The target, a YHS domain-containing protein: MNMKKITMHVVALLITQISLAQVAPVDENNLAVGGYDVVAYFSGKATKGKAAVSVVHKGATYHFSSKENKAAFRKNPEAYLPQYGGYCAWGVAEKSSKFPVDPETFKVLDGKLYLFFNGPFNGSTFNSLEPWNANEAELLTKADNNWPKIR

The starting design, a 91-residue minibinder: SEEEQMRATRRYIARQLRKGFRMLKEIREDGEYNEEVKKEADKAERYLRQYIRLARHDAKSLAELLIVKTFVEAAVQALKEIIRRLKEAAQ

This is the structural model for those sequences.
Amino acid sequence: MNMKKITMHVVALLITQISLAQVAPVDENNLAVGGYDVVAYFSGKATKGKAAVSVVHKGATYHFSSKENKAAFRKNPEAYLPQYGGYCAWGVAEKSSKFPVDPETFKVLDGKLYLFFNGPFNGSTFNSLEPWNANEAELLTKADNNWPKIR
Amino acid sequence: SEEEQMRATRRYIARQLRKGFRMLKEIREDGEYNEEVKKEADKAERYLRQYIRLARHDAKSLAELLIVKTFVEAAVQALKEIIRRLKEAAQ
Repeated sequence: MNMKKITMHVVALLITQISLAQVAPVDENNLAVGGYDVVAYFSGKATKGKAAVSVVHKGATYHFSSKENKAAFRKNPEAYLPQYGGYCAWGVAEKSSKFPVDPETFKVLDGKLYLFFNGPFNGSTFNSLEPWNANEAELLTKADNNWPKIR
Repeated sequence: SEEEQMRATRRYIARQLRKGFRMLKEIREDGEYNEEVKKEADKAERYLRQYIRLARHDAKSLAELLIVKTFVEAAVQALKEIIRRLKEAAQ
């Protein structure tokens, strides 16, 4: 990565900050959920979408694995967007913080999509879905209470 | 000052992210590269790209930025370990 690329990311970030409501964690290319199909989660599987099958929604780019899933999202995007802006549900609950997520570590609970950090941390792997599952009812309440304060 | 510390921390994070992408290139060009390593590299890349956004856009305090620093350091260390494994496999 060169200095021009870093400079362009700073400008893009500032423009994004002004023009976008944060709907999900996006990467530096405004790609939501690592390009995973947000509709597919509701069929029980983390599925990588295709760049050719995409929608821009509130400034974020969403990829879909099928035209059918793209159409479903366009009809009712709010039905498929992950909770807590797509940040780690455990991080919101336990740390009142916006943690990054692994698009393959998810849970659909009562018709709502939740995403989780699962990756390198402190010299090992931390899968935040594990402590979430151990105390889900309490953490869900904490996350719902915390999210409006940090969004 | 906190602002000065945030600027220094962002510069450090940027250096670590550049290192991470160089490591990804090295991993993907290694002769021992395989499907298992590809899955690890692709996952690492998805995190690094989130960290760019988190450091430049989403972190609004020194405390939040230090959390991002911790994530980036862990990612770089994990990439180092993949490279070590690839070099040992080549022996």

The site on the target combined a largely nonpolar patch, formed by loop residues F99, P100, V101 and F117 and the strand from N118 to F121, with polar and charged neighbors such as D27, E28, Y87, K98 and D102. The binder laid its second helix across this surface, with its third helix alongside F99, P120 and F121.

All structures here were modeled, so every effect on binding is a prediction rather than a measurement. Each candidate added a few swaps to the working design, meaning the best one so far, and was compared with it.

The first candidate paired A44->L with Y47->F and scored above the starting design. Where alanine had made no steady contact, leucine reached target P120. F47 gave up the tyrosine's hydrogen bonds to the target backbone at D102 and N118, but kept its packing against P100, V101, D102, F117 and N118 and added G119. Better nonpolar coverage of the strand may have outweighed the lost bonds. Both swaps entered the working design.

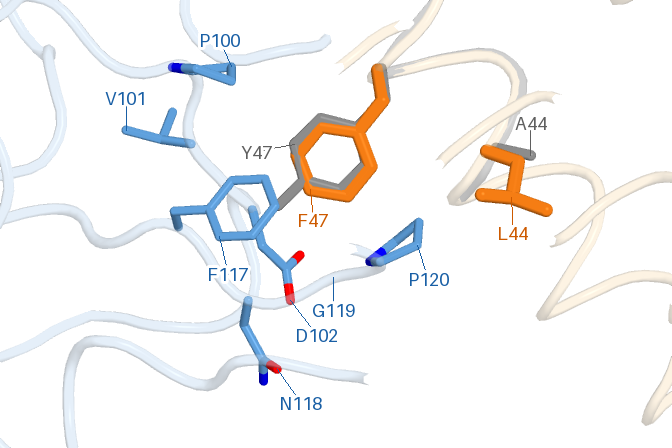
Y47->F and A44->L beside target P100, F117 and P120, with old side chains gray, new ones orange and target residues blue. Each close-up shows one of several predicted models, with close polar atoms joined by dashes; only those that persist from model to model count as bonds in the text.

With I52->K and F71->M, predicted binding was weaker. K52 formed a salt bridge with target E28, but methionine touched only P100, where the ring had also met F99, F117 and F121. The binder shifted, and its Y51 and L54 lost P100, a loosening that may have cost more than the new charge pair returned.

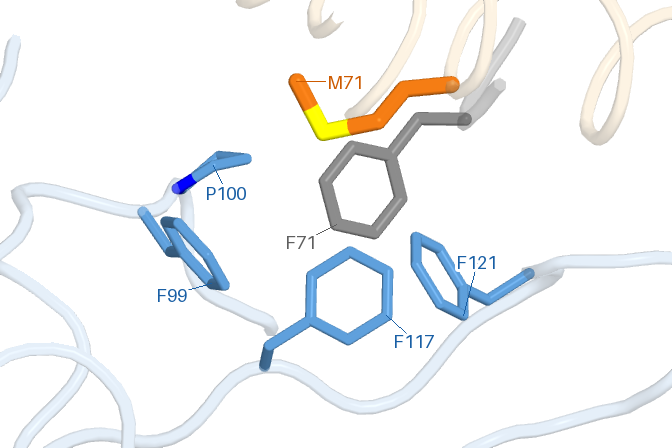
F71->M near target F99, P100, F117 and F121.

I52->V with E81->N scored about level with the working design and was not kept. Valine rested on target E28 as isoleucine had, and position 81 had no steady target contact in either form.

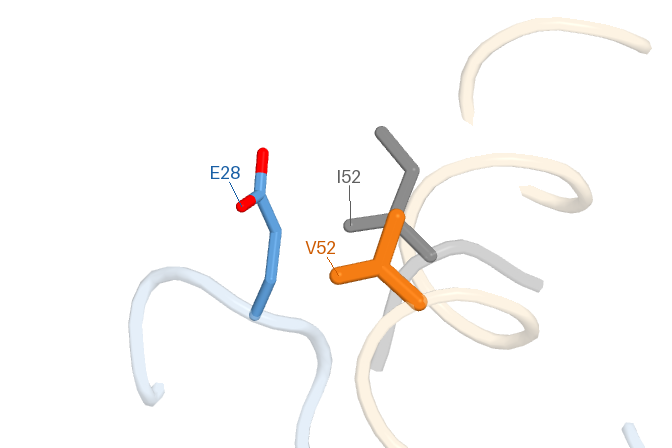
I52->V next to target E28.

Q50->T and Y51->W were predicted to impair binding severely. Both new residues still touched target P100, but the shorter threonine lacked glutamine's hydrogen bond to the V101 backbone. Binder F71 also lost P100, and R53 its bond to target N30. The missing backbone bond, the bulk of tryptophan, or both could have been responsible.

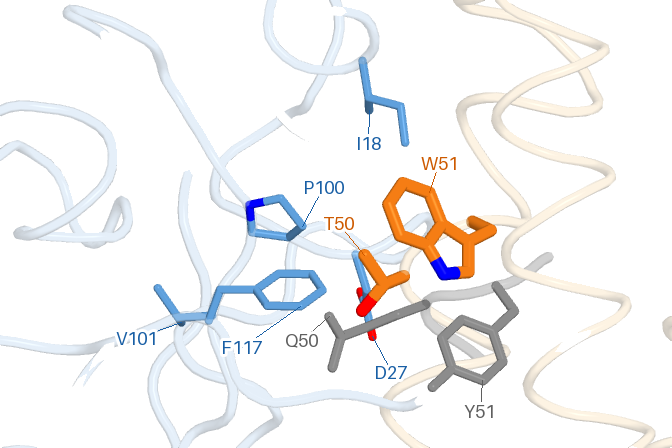
Q50->T and Y51->W with target D27, P100, V101 and F117.

R49->V and F71->A left predicted binding about unchanged, and the working design stayed. Valine kept target D27 but lost the salt bridge to E28, while alanine retained only F121 of the ring's partners. Binder L54 and D58 picked up target K98, which may have compensated, though the contacts did not really explain why such losses cost so little.

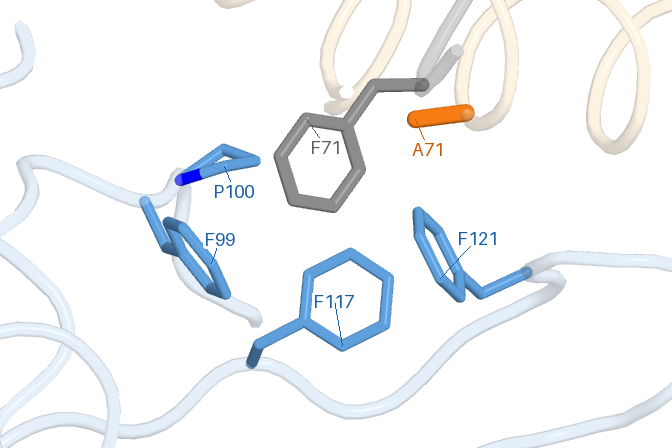
F71->A facing target F99, P100, F117 and F121.

A candidate carrying Q50->S, Y51->E, F71->L and A75->L scored far below the working design. It had no reliable modeled placement, so its contacts could not be read. Shortening Q50 and putting a charge where Y51 had covered target P100 were plausible liabilities, but no single swap could be blamed.

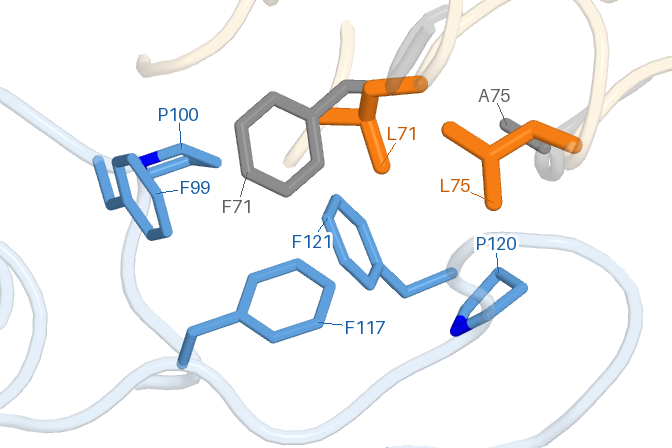
F71->L and A75->L, laid onto the earlier pose, near target F99, P100, P120 and F121.

Predicted binding was weaker with Q50->M and L54->A. Methionine lay against target D27 and P100, but its side chain could not donate a hydrogen bond to the V101 backbone. Alanine fell short of P100, which leucine had covered, and binder D58 lost its bond to target Y87. The pair apparently weakened both polar anchoring and packing.

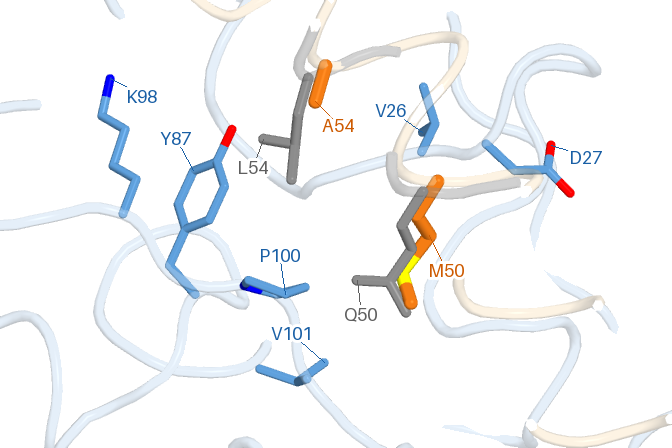
Q50->M and L54->A among target D27, Y87, P100 and V101.

K43->N together with L44->D scored far below the working design. Lysine had formed a salt bridge with target D102 and a hydrogen bond to the N118 backbone, whereas asparagine only grazed D102. Aspartate hardly reached P120. Removing a positive charge and adding a negative one probably made a poor match for an acidic residue beside a nonpolar proline.

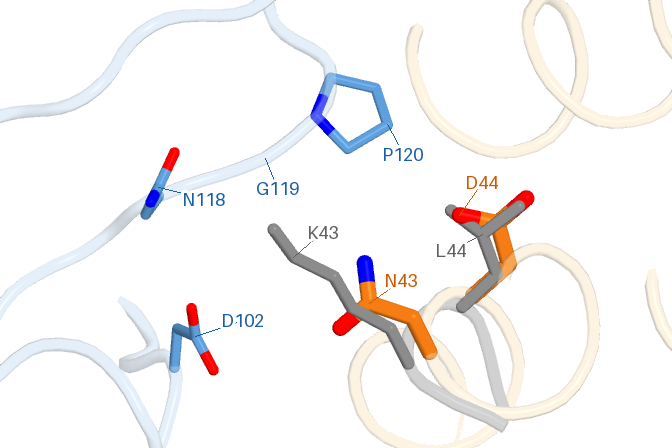
K43->N and L44->D near target D102, N118 and P120.

Combining L44->N, F47->L, Q50->F and L54->I made predicted binding much weaker. N44 scarcely met target P120, and L47 only brushed F117, G119 and P120, where the ring had packed broadly. F50 lay against P25, V26 and D27 instead of bonding to V101, and I54 lost P100. Much of the grip on the central patch was gone, which likely explained the drop.

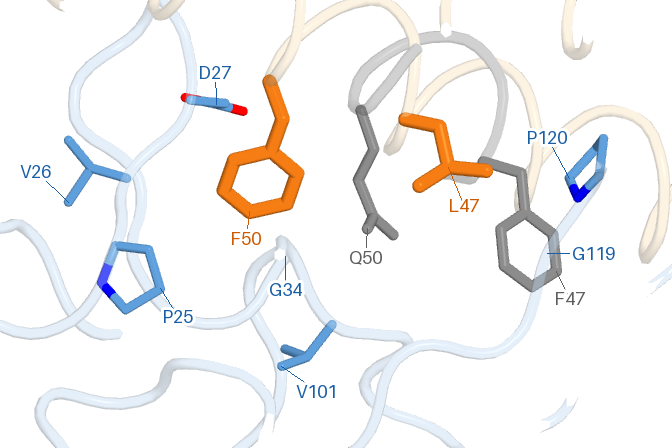
F47->L and Q50->F with target P25, V26, D27, V101 and P120.

K43->Y and R49->D were predicted to impair binding. Tyrosine bonded to the target backbone at N118 and G119 and touched P120, but gave up the salt bridge to D102. D49 lost the bridge to E28 and brought a negative charge near D27. Binder R46 and R56 took over those bridges, apparently without making up for the poorer charge match.

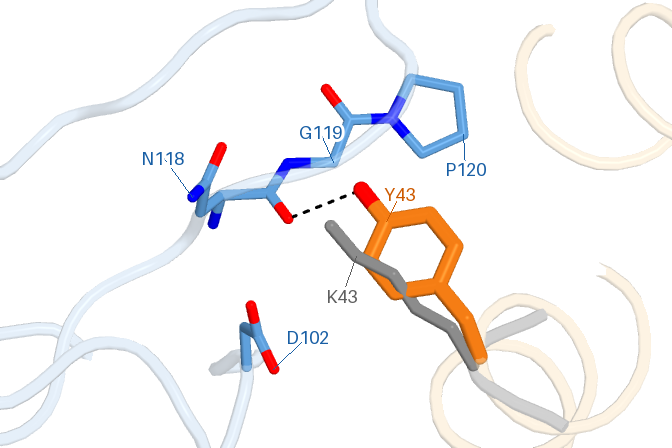
K43->Y beside target D102, N118, G119 and P120.

The set G31->P, Y51->L, R53->Y and L54->Q scored above the working design. Q54 traded leucine's contact with target P100 for packing on Y87 and a hydrogen bond to the K98 backbone, and binder D58 gained a salt bridge with K98. L51 kept P100 covered. Y53 lost the bond to N30 but lay against V26 and D27, while loop position 31 stayed clear of the target. The new polar links around K98 may have helped, though no swap was tested alone. All four were carried forward.

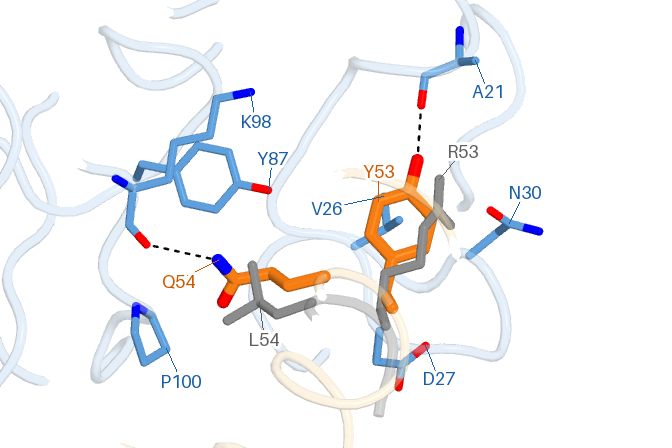
R53->Y and L54->Q among target V26, D27, N30, Y87, K98 and P100.

D58->N with T70->A made little difference to predicted binding and was set aside. Asparagine kept the hydrogen bond to target Y87 but lost K98, and alanine settled against F121, which threonine had only skimmed. The salt bridge to K98 therefore seemed dispensable.

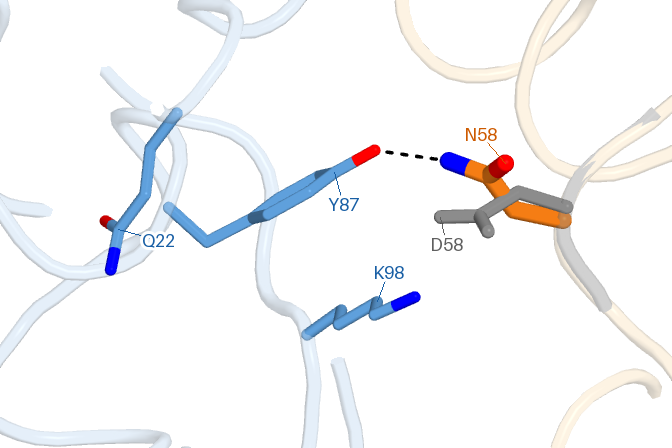
D58->N near target Y87 and K98.

With F71->I and A74->I, predicted binding was far weaker. I71 held target F99 and P100 but lost F117 and F121. I74 added F121 to its P120 contact, while binder F47 lost P120. Since alanine had been tolerated at 71 earlier, crowding by the branched side chains seemed a likelier cause than loss of the ring alone.

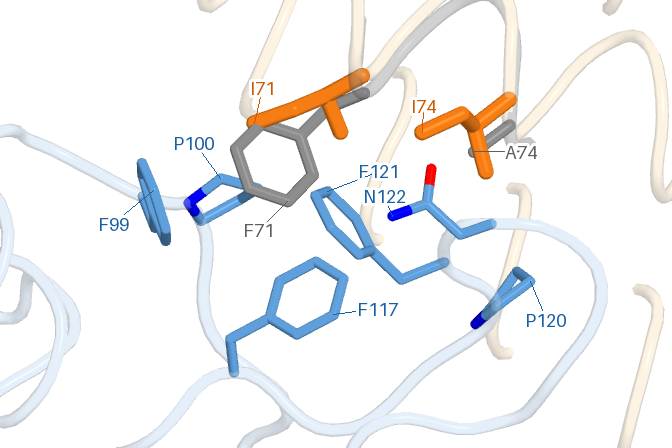
F71->I and A74->I against target F99, P100, F117, P120 and F121.

F47->K, R49->Y, Y53->K and A74->I together scored far below the working design. The binder took a different pose, in which positions 47, 49 and 53 had no steady target contact, although I74 still met target P120. A charged lysine was probably ill suited to the largely nonpolar surface that F47 had covered.

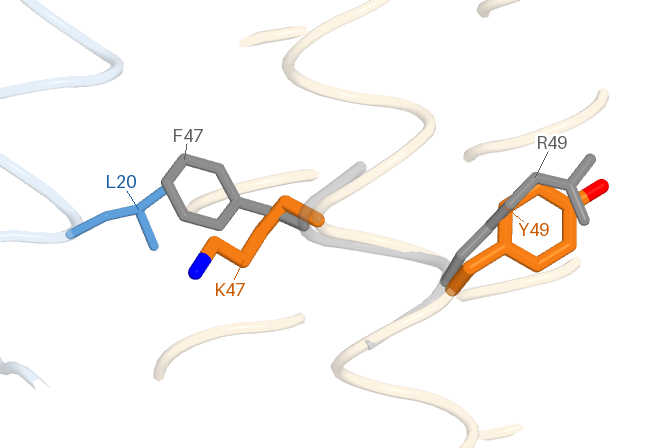
F47->K and R49->Y with target L20, the old binder laid onto the new pose.

R46->K, D58->A, I67->L and A74->L were predicted to impair binding greatly. The old residues had touched the target at Y36 and P103, at Y87 and K98, at F99, and at P120, respectively. No dependable pose emerged to show what replaced those contacts. Enlarging A74 was again a suspect, but an unproven one.

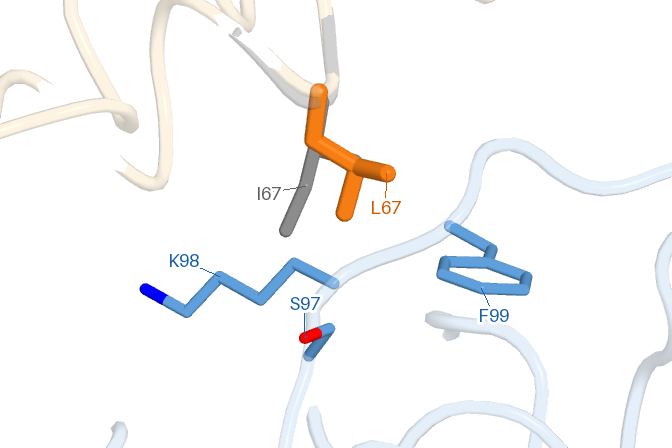
I67->L, laid onto the earlier pose, near target S97, K98 and F99.

Predicted binding was much weaker with Q54->W and A78->M. Tryptophan spread over target K98, F99 and P100 but lost Y87 and the backbone hydrogen bond, while methionine touched P120 as alanine had. Binder F47 lost V101, D102 and N118, suggesting that the added bulk levered it away from the target.

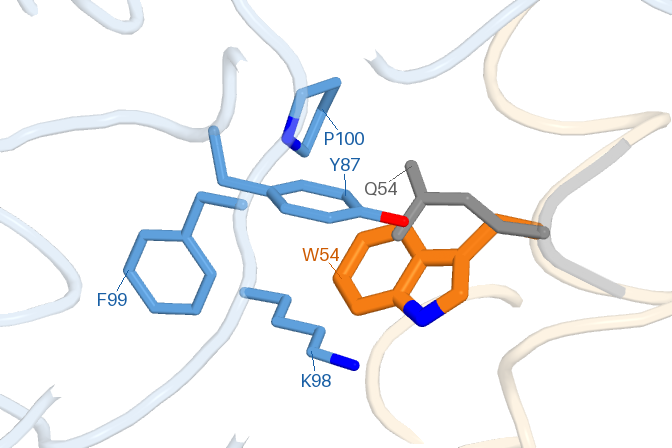
Q54->W beside target Y87, K98, F99 and P100.

I52->N and D58->I scored roughly even with the working design, which stayed in place. N52 made only glancing contact with target E28. I58 still leaned on K98, without the salt bridge or the bond to Y87. Both positions appeared forgiving.

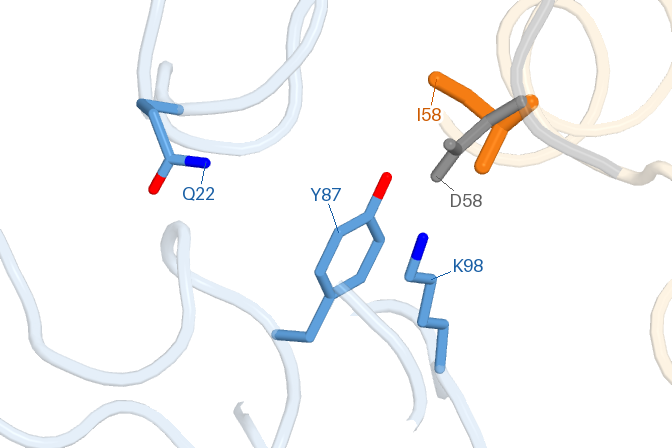
D58->I near target Y87 and K98.

F47->W, R49->L, I52->L and Y53->A scored below the working design. Tryptophan retained target F117, G119 and P120 but lost P100, V101, D102 and N118. L49 gave up the salt bridge to E28, L52 kept its E28 contact, and A53 lost V26. Binder L44 also left P120, and Q50 lost its bond to V101, so the larger ring may have unseated its neighbors.

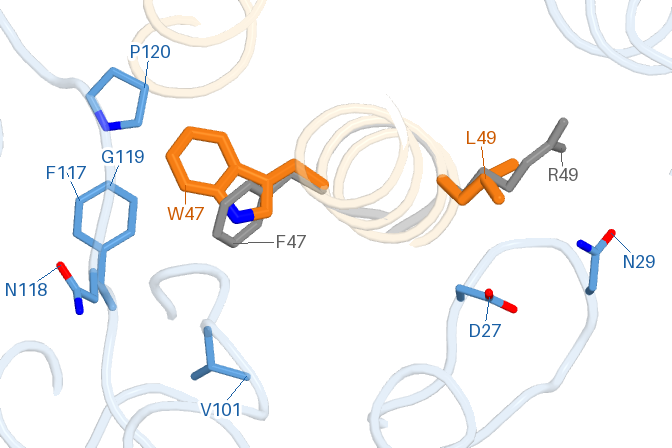
F47->W and R49->L with target D27, V101, F117 and P120, the old binder laid onto the new pose.

The best design overall was the eleventh candidate, carrying G31->P, A44->L, Y47->F, Y51->L, R53->Y and L54->Q. It scored far above the starting design, and its interface was modeled with confidence.

Its sequence: SEEEQMRATRRYIARQLRKGFRMLKEIREDPEYNEEVKKEADKLERFLRQLIYQARHDAKSLAELLIVKTFVEAAVQALKEIIRRLKEAAQ

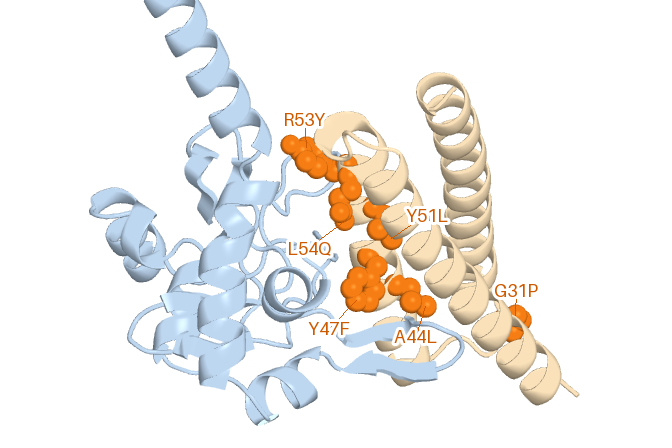
The whole final complex, with the target pale blue, the binder pale orange and side chains that differ from the start as orange spheres.

For this target, the predictions favored nonpolar cover over P100, F117 and P120, supplied by phenylalanine at binder position 47 and leucines at 44 and 51. Around that core they favored polar side chains able to reach the target backbone: Q50 to V101, Q54 to K98, and K43 to N118, with the lysine also pairing with D102. An aromatic residue at 53 suited target V26 and D27. Binder positions 52 and 58 were flexible, and even R49 and F71 could be trimmed together, although other replacements for F71 came only in weaker candidates.

Because swaps came in groups, the warnings rested on patterns. The predictions disfavored replacing binder F47 or Q50, putting small polar residues at 44, and adding negative charge near the target's acidic residues. They also went against tryptophan at 47, 51 or 54, and against enlarging the alanines at 74 and 78, where the third helix sat close to target P120.